A binder for this site has to grip exposed strands and neighbouring helices where greasy side chains, charges and backbone groups lie close together. Covering the nonpolar parts sheds water favorably, but each polar group buried along the way needs a new partner. The target was a bacterial mRNA interferase toxin of the RelE/StbE family, from a type II toxin-antitoxin system, and the binder was a nanobody.

Target sequence: MKSVHTRQFKKLFDRLPPHIQEIARRKFELFQTNPYHPSFHRRIIQSTAHLPYPHHEFRITREYRATCFMDGDIHVWVFIGSHATFDQTY

Starting nanobody: QVQLQESGGGLVQAGGSLRLSCTVSGRTSDIALLGWFRQAAGKGREFVAAMDWFFGSTYHTDSVKGRFTISKDSAKNTMYLQMNSLKPEDTAVYYCAHTDDYTPFFLASYYLNWGQGTQVTVSS

Co-folded model of the target and the binder:
Amino acid sequence: MKSVHTRQFKKLFDRLPPHIQEIARRKFELFQTNPYHPSFHRRIIQSTAHLPYPHHEFRITREYRATCFMDGDIHVWVFIGSHATFDQTY
Amino acid sequence: QVQLQESGGGLVQAGGSLRLSCTVSGRTSDIALLGWFRQAAGKGREFVAAMDWFFGSTYHTDSVKGRFTISKDSAKNTMYLQMNSLKPEDTAVYYCAHTDDYTPFFLASYYLNWGQGTQVTVSS
Repeated sequence: MKSVHTRQFKKLFDRLPPHIQEIARRKFELFQTNPYHPSFHRRIIQSTAHLPYPHHEFRITREYRATCFMDGDIHVWVFIGSHATFDQTY
Repeated sequence: QVQLQESGGGLVQAGGSLRLSCTVSGRTSDIALLGWFRQAAGKGREFVAAMDWFFGSTYHTDSVKGRFTISKDSAKNTMYLQMNSLKPEDTAVYYCAHTDDYTPFFLASYYLNWGQGTQVTVSS
């Protein structure tokens, strides 16, 4: 599974608590080898479903989410943050 | 503020191997993509390979797929290009370059800072 990141994603990642950064990196390693793992709870974000590039939500922990859109078979990661920040963004 | 330095070029016979290095310094946390481009005499820069610096995902142009492998050593802030089964057509100056955001991997015009280049010459 191929992934790229945006500047926004990196800024948000760097603001995470260090222990969440570690969990997120392990989750992204799992994603690269097993993208259908049930723990991700992958779903389309309904407010973006009608756009040319719908966004997908992934669960990092109970309290943290990451999102991407698809460019062909490439996951373009654009957001990572708390569930509260996710709700304000989407 | 990102600086890049290539090394590892040289003269090799067709069928041989070389490994190029691209060491990055400065604001390396801002790097999104690192890419390898090459420029043969009298031609424009051609995309060779790229890597997302956070995720490690790699991309190669079709003509080098299976022969060239891009990798990294994060502790040394270094990207590598392992070049096997070299052909005279691979003769060029090889450059590394970076982006600071998601961009089309193969378009040199989106890359911000460039190294000085390293010459690779493949004799028949």

All structures and effects on binding described here were computed, not measured. Numbering runs sequentially along each chain rather than by an antibody scheme, and swaps always refer to the nanobody.

The first design was Ala32Gly + Asp52Glu + Ser57Asn + Asp100Glu. Ala32 grazed target His5, Asp52 and Ser57 hydrogen-bonded to target His5 and Ser3 respectively, and Asp100 formed a salt bridge with target Arg7. The modelled interface deteriorated sharply, and no reliable pose emerged. Longer side chains may have misplaced the hydrogen bonds, but no single swap could be blamed.

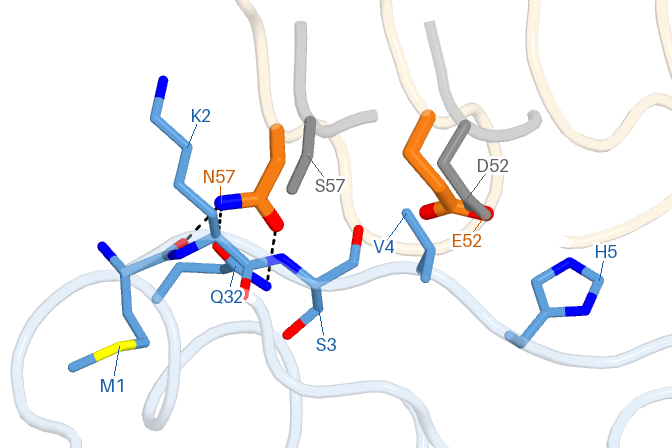
Ser57Asn and Asp52Glu near target Ser3, Val4 and His5, with old side chains gray, new ones orange and target residues blue. Only one of the repeated predictions is pictured each time, with dashes for its possible hydrogen bonds; the description keeps to bonds found in a majority of the models.

Phe54Leu + Phe55Leu + Tyr102Thr replaced three aromatics. The phenylalanines in CDR2 lay against target residues including His5 and Phe9, while Tyr102 in CDR3 covered target Val4 and Val76 and hydrogen-bonded to Asp71. This was predicted to be very harmful. No convincing complex formed, perhaps because the smaller side chains covered too little surface.

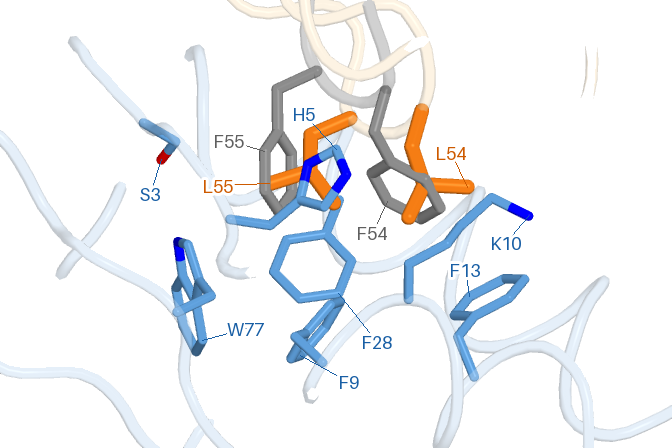
Phe55Leu and Phe54Leu near target His5, Phe9, Phe13 and Trp77.

Ser29Asp + Leu33Ile + Trp53Leu + Tyr111Phe changed peripheral positions, of which only Ser29 brushed the target, at Lys10. The modelled interface improved, making this the best design so far. Ile33 now met target Val4, and nanobody Tyr59 gained a hydrogen bond to the backbone of target Ser3. The loops may have settled differently, though no swap could be credited alone.

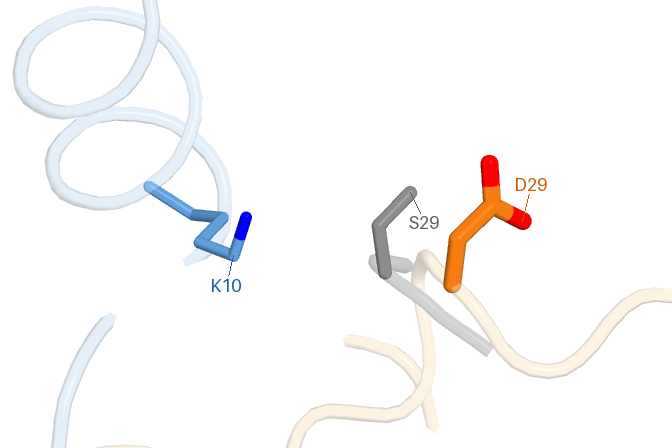
Ser29Asp beside target Lys10.

Asp52Arg altered the CDR2 residue that rested on target Val4 and hydrogen-bonded to both the backbone and side chain of His5. The swap was predicted to be severely harmful and left no credible pose. Arginine is long and donates hydrogen bonds, so it probably could not replace a compact acceptor.

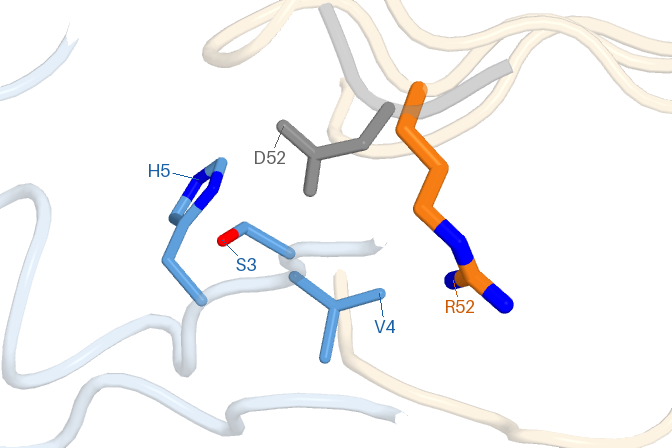
Asp52Arg beside target Ser3, Val4 and His5.

Next came Ser57Trp + Tyr59Glu + Asp100Trp + Pro104His. Ser57 and Tyr59 touched target Lys2 and bonded to the Ser3 backbone, Asp100 paired with target Arg7, and Pro104 skimmed target Asp71. The set was predicted to be harmless but was not kept. Trp57 retained the backbone bond, Glu59 formed a salt bridge with target Lys2, and Trp100 lay along target His5 to Arg7. These gains may have offset losses, including one of nanobody Asp52's hydrogen bonds.

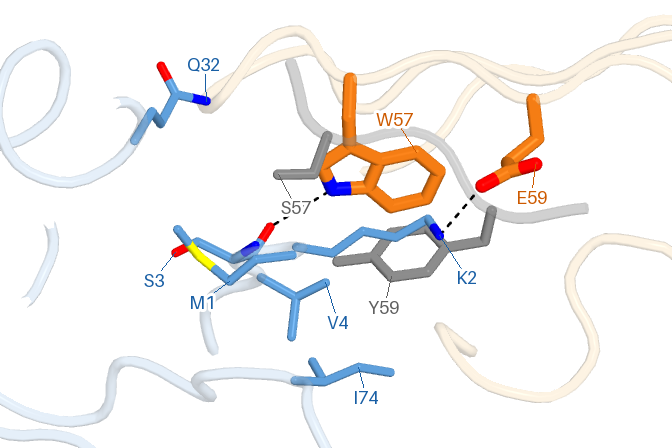
Ser57Trp and Tyr59Glu near target Lys2, Ser3 and Val4.

In Ile33Phe + Asp52Ile + Tyr59Trp, the outgoing residues touched target Val4 (Ile33 and Asp52), His5 (Asp52), and Lys2, Ser3 and Ile74 (Tyr59). The modelled interface deteriorated. Ile52 preserved the packing but could make no side-chain hydrogen bonds, and Trp59 lost target Ser3 and Ile74. Extra nonpolar bulk apparently did not repay the missing polar contacts.

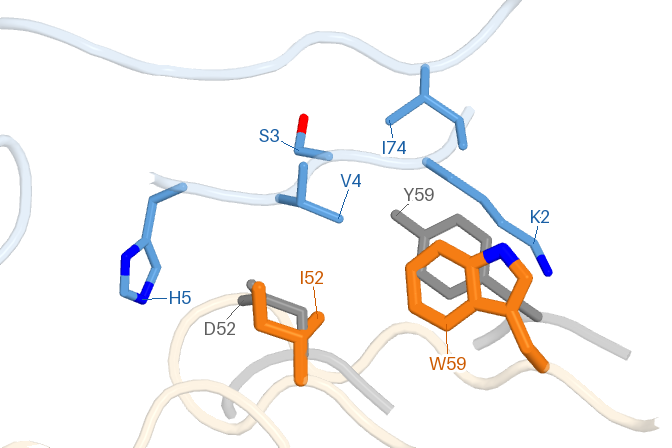
Tyr59Trp and Asp52Ile near target Lys2, Val4, His5 and Ile74.

Phe54Tyr added a hydroxyl to the ring nestled among target His5, Phe9, Phe13, Arg25 and Phe28. The modelled interface deteriorated drastically, with no dependable pose. This largely aromatic pocket may offer a hydroxyl neither room nor a partner.

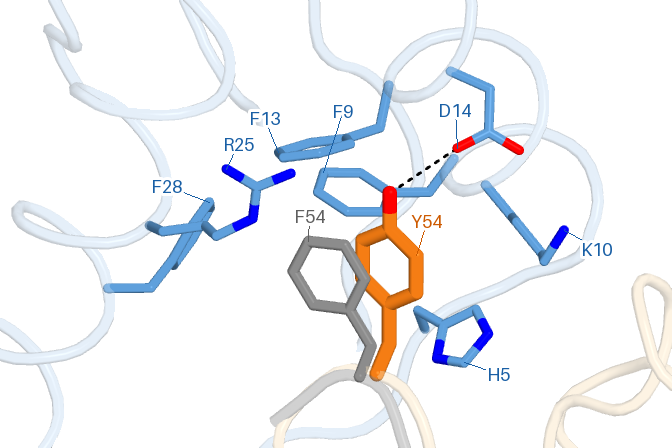
Phe54Tyr among target His5, Phe9, Phe13, Arg25 and Phe28.

Gly56Arg + Ser109Glu + Tyr110Lys placed charges at positions with no lasting target contact. The combination was predicted to be helpful and became the best design so far, carrying the earlier accepted swaps with it. The new residues made no steady contact either, so the contacts did not explain the gain.

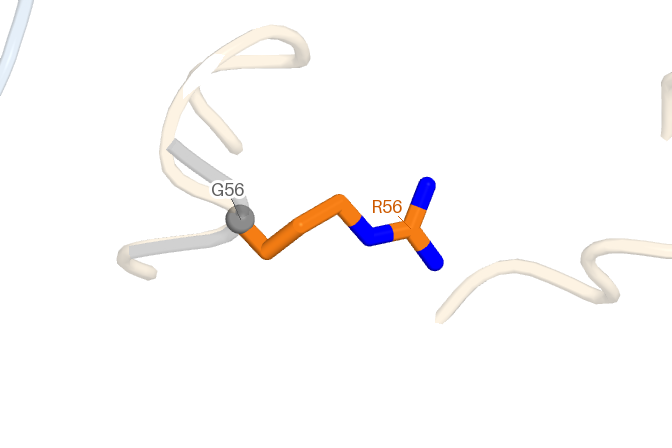
Gly56Arg, with no target residue close enough to draw.

Asp29Ser + Leu34Val + Leu53Ser + Glu109Ser involved only one residue that reached the target, Asp29, which brushed Lys10. The modelled interface held level, and the design was set aside. Ser29 still brushed target Lys10 and Ser53 grazed His5, suggesting that these outlying positions were fairly permissive.

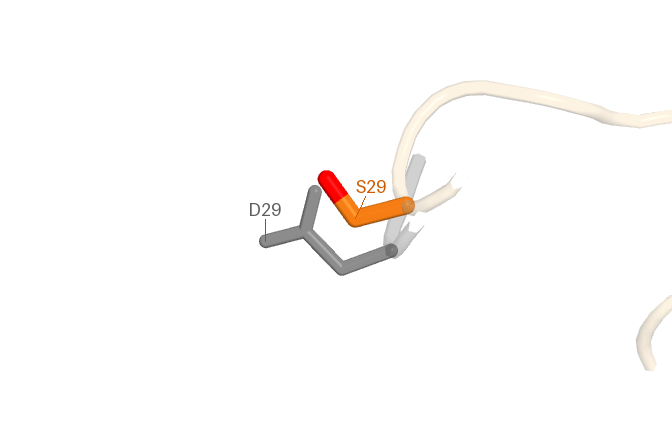
Asp29Ser, with no target residue near enough to show.

Tyr59Phe removed the hydroxyl from a CDR2 ring that lay on target Lys2 and Ile74 and hydrogen-bonded to the Ser3 backbone. The modelled interface improved, and this became the best design so far. Phe59 gave up the bond and added target Val4 to its contacts, while nanobody Ile33 lost its hold there. The ring probably sat better on this nonpolar patch without a polar group to satisfy.

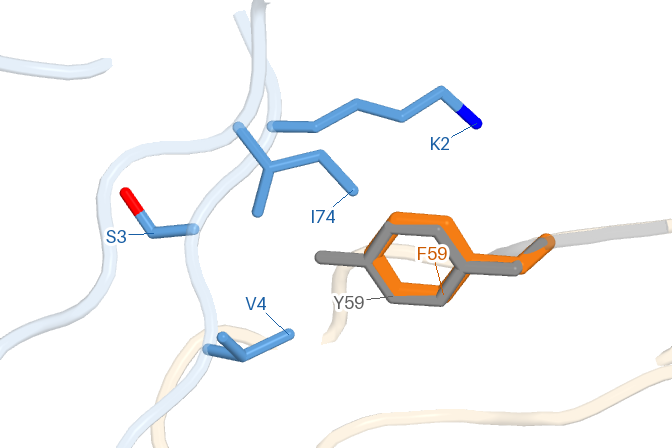
Tyr59Phe near target Lys2, Ser3, Val4 and Ile74.

Phe54Tyr was then tried on this background, where Phe54 occupied the same target pocket. It was again predicted to be very harmful. This time a pose was obtained, in which Tyr54 kept target His5, Phe9 and Phe13 but lost Arg25 and Phe28, as though the hydroxyl prevented full seating.

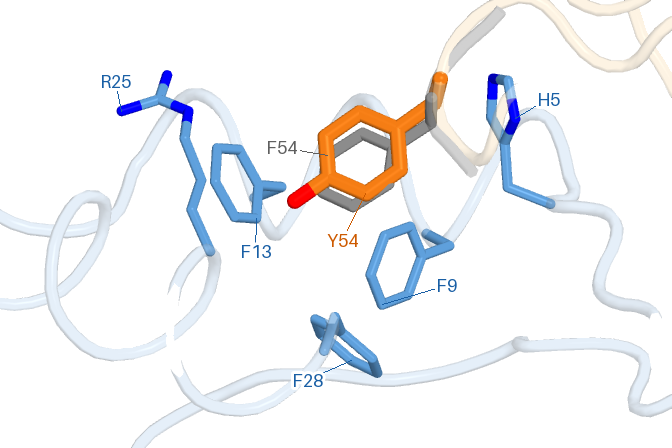
Phe54Tyr with target His5, Phe9, Phe13, Arg25 and Phe28.

Asp30Glu + Phe55Met + Asp100Ser + Tyr102Lys spanned all three CDRs. Asp30 sat near the like-charged target Asp14, Phe55 touched target Phe9, Phe28 and Trp77, Asp100 paired with target Arg7, and Tyr102 covered target Val4 and Val76. The modelled interface deteriorated badly, leaving no trustworthy pose. Losing two well-packed rings was a plausible cause.

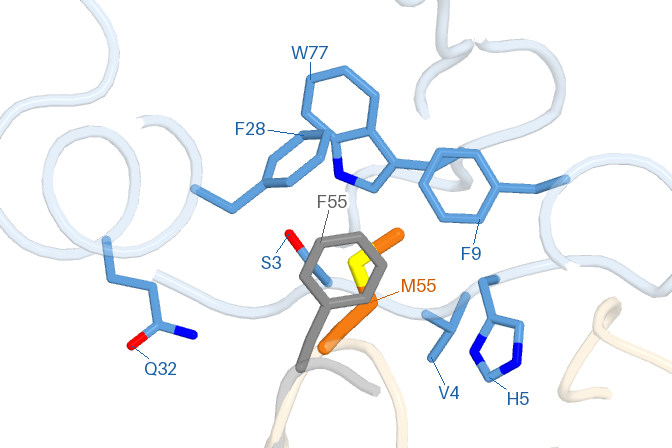
Phe55Met, laid onto the earlier design's pose, near target Phe9, Phe28 and Trp77.

Ser57Leu replaced a small CDR2 residue that touched target Lys2 and hydrogen-bonded to the Ser3 backbone. A large deterioration of the modelled interface followed. Leu57 contacted target Lys2, Ser3 and Gln32 without that bond, and nanobody Phe54 slipped off target Phe28. Since the bulkier Trp57 had kept the bond in a tolerated design, the bond probably mattered more than size.

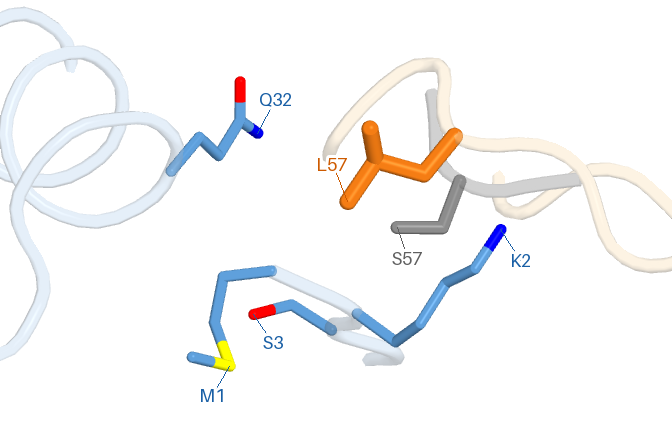
Ser57Leu near target Lys2, Ser3 and Gln32.

Asp29Ser + Phe59Asp + Asp100Thr + Tyr102Gln changed residues that respectively met target Lys10, the Lys2/Val4/Ile74 patch, Arg7, and the Val4/Val76 surface. It was predicted to be strongly harmful. Gln102 and Ser29 had no stable contact, while Asp59 and Thr100 only skimmed the target. Stripping both rings from around target Val4 likely contributed.

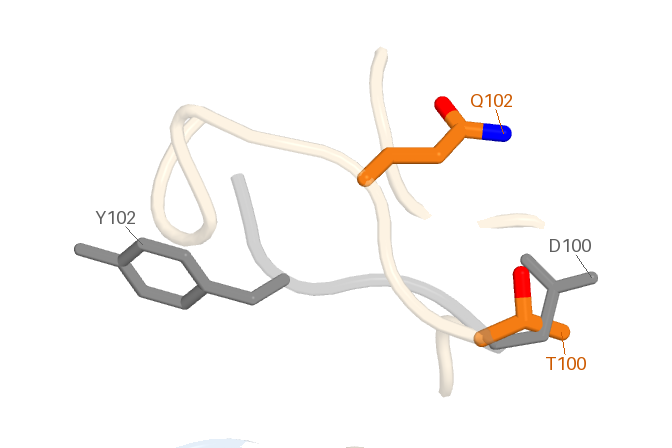
Tyr102Gln and Asp100Thr, with the old binder laid onto the new pose and no target residue close enough to draw.

Asp52Glu + Phe54Leu + Phe55Tyr + Asp100Glu altered three residues gathered around target His5, plus a partner of target Arg7. The modelled interface deteriorated steeply, and no pose could be trusted. Although each swap looks conservative, the CDR2 cluster may depend on exact shape.

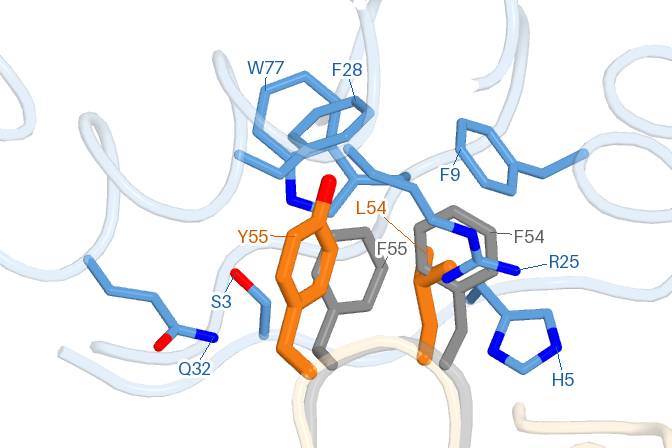
Phe55Tyr and Phe54Leu, laid onto the earlier design's pose, near target His5, Phe9 and Phe28.

Asp100Glu alone lengthened the acid that paired with target Arg7. It was predicted to be harmless and was not adopted. Glu100 kept the salt bridge, presumably because arginine is flexible, which suggested that other swaps caused the earlier losses in designs containing it.

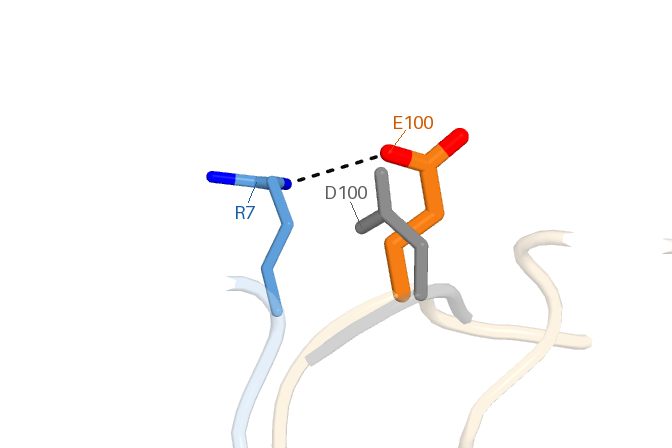
Asp100Glu beside target Arg7.

Phe54Glu + Asp101Glu + Tyr102Trp + Pro104Thr came next. Phe54 filled the aromatic pocket, Asp101 held target Arg7 by backbone and side chain, Tyr102 bonded to target His5 and Asp71, and Pro104 grazed that same Asp71. The predicted effect was very harmful, with no reliable complex. Burying a charge at position 54 would be costly, though the CDR3 swaps may have shared the blame.

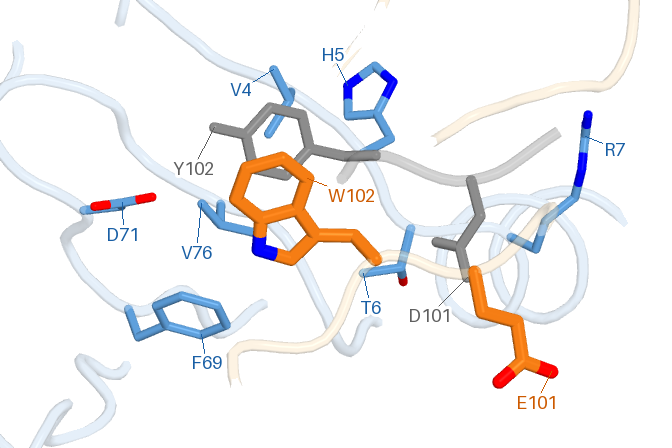
Tyr102Trp and Asp101Glu near target Val4, Arg7, Asp71 and Val76.

In Ser57Ala + Phe59Val + Asp100Glu + Pro104Ser, the old residues met target Lys2 and Ser3, the patch around Val4, Arg7, and Asp71, respectively. The modelled interface deteriorated greatly. The salt bridge survived, but Ala57 lacked the hydrogen bond, Val59 missed target Val4, and nanobody Thr58 lost its backbone bond to target Lys2. CDR2 had probably loosened from the strand.

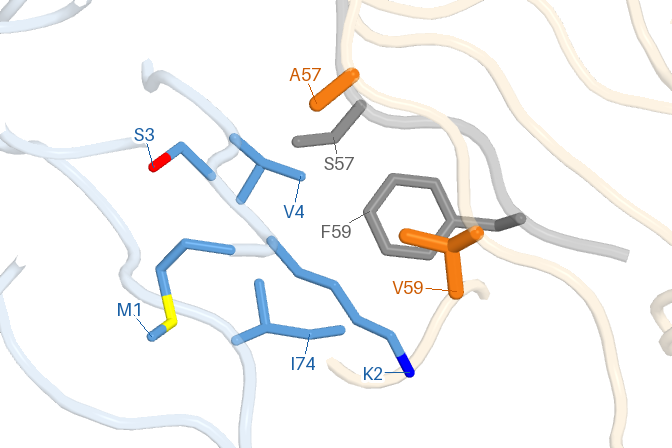
Phe59Val and Ser57Ala near target Lys2, Ser3, Val4 and Ile74.

Ile31Gly + Ala32Val + Asp52Gly + Phe59Ser replaced three residues touching target His5 and the ring on target Lys2, Val4 and Ile74. It was predicted to be highly harmful. Val32 and Gly52 lost contact, and Ser59 scarcely reached target Lys2. A backbone bond from Gly31 to target His5 and salt bridges from nanobody Asp30 to target Lys10 and Arg25 apparently could not compensate.

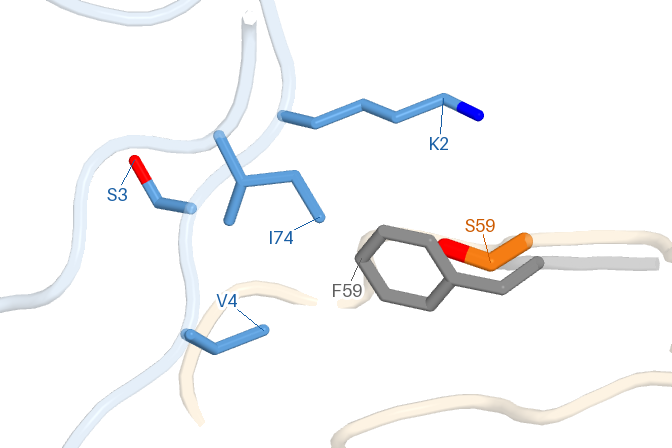
Phe59Ser near target Lys2, Val4 and Ile74.

The best design overall carried Ser29Asp + Leu33Ile + Trp53Leu + Gly56Arg + Tyr59Phe + Ser109Glu + Tyr110Lys + Tyr111Phe. Its interface was confidently modelled and predicted to be far better than the starting one.

Final nanobody: QVQLQESGGGLVQAGGSLRLSCTVSGRTDDIAILGWFRQAAGKGREFVAAMDLFFRSTFHTDSVKGRFTISKDSAKNTMYLQMNSLKPEDTAVYYCAHTDDYTPFFLAEKFLNWGQGTQVTVSS

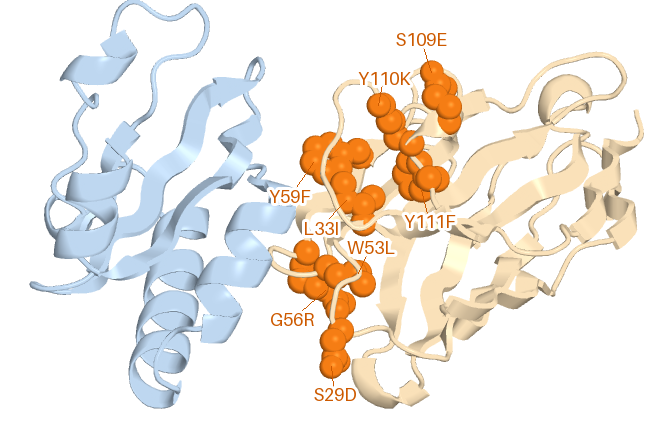
The whole final complex, with the target pale blue, the binder pale orange and side chains that differ from the start as orange spheres.

The predictions favor a binder that combines precise hydrogen bonds to the target's Lys2 to His5 stretch with aromatic packing beside it. In the nanobody, that means a short acceptor like Asp52 against target His5, a donor like Ser57 for the target Ser3 backbone, and plain phenyl rings at 54, in the aromatic pocket, and at 59, over target Val4 and Ile74. Phe55 and Tyr102 also appear worth keeping, although neither was changed alone. Asp101 and either acid at 100 suit target Arg7, while outlying positions allow more freedom. The predictions argue against a hydroxyl at 54, arginine at 52, losing the hydrogen bond at 57, and shrinking several contact rings at once.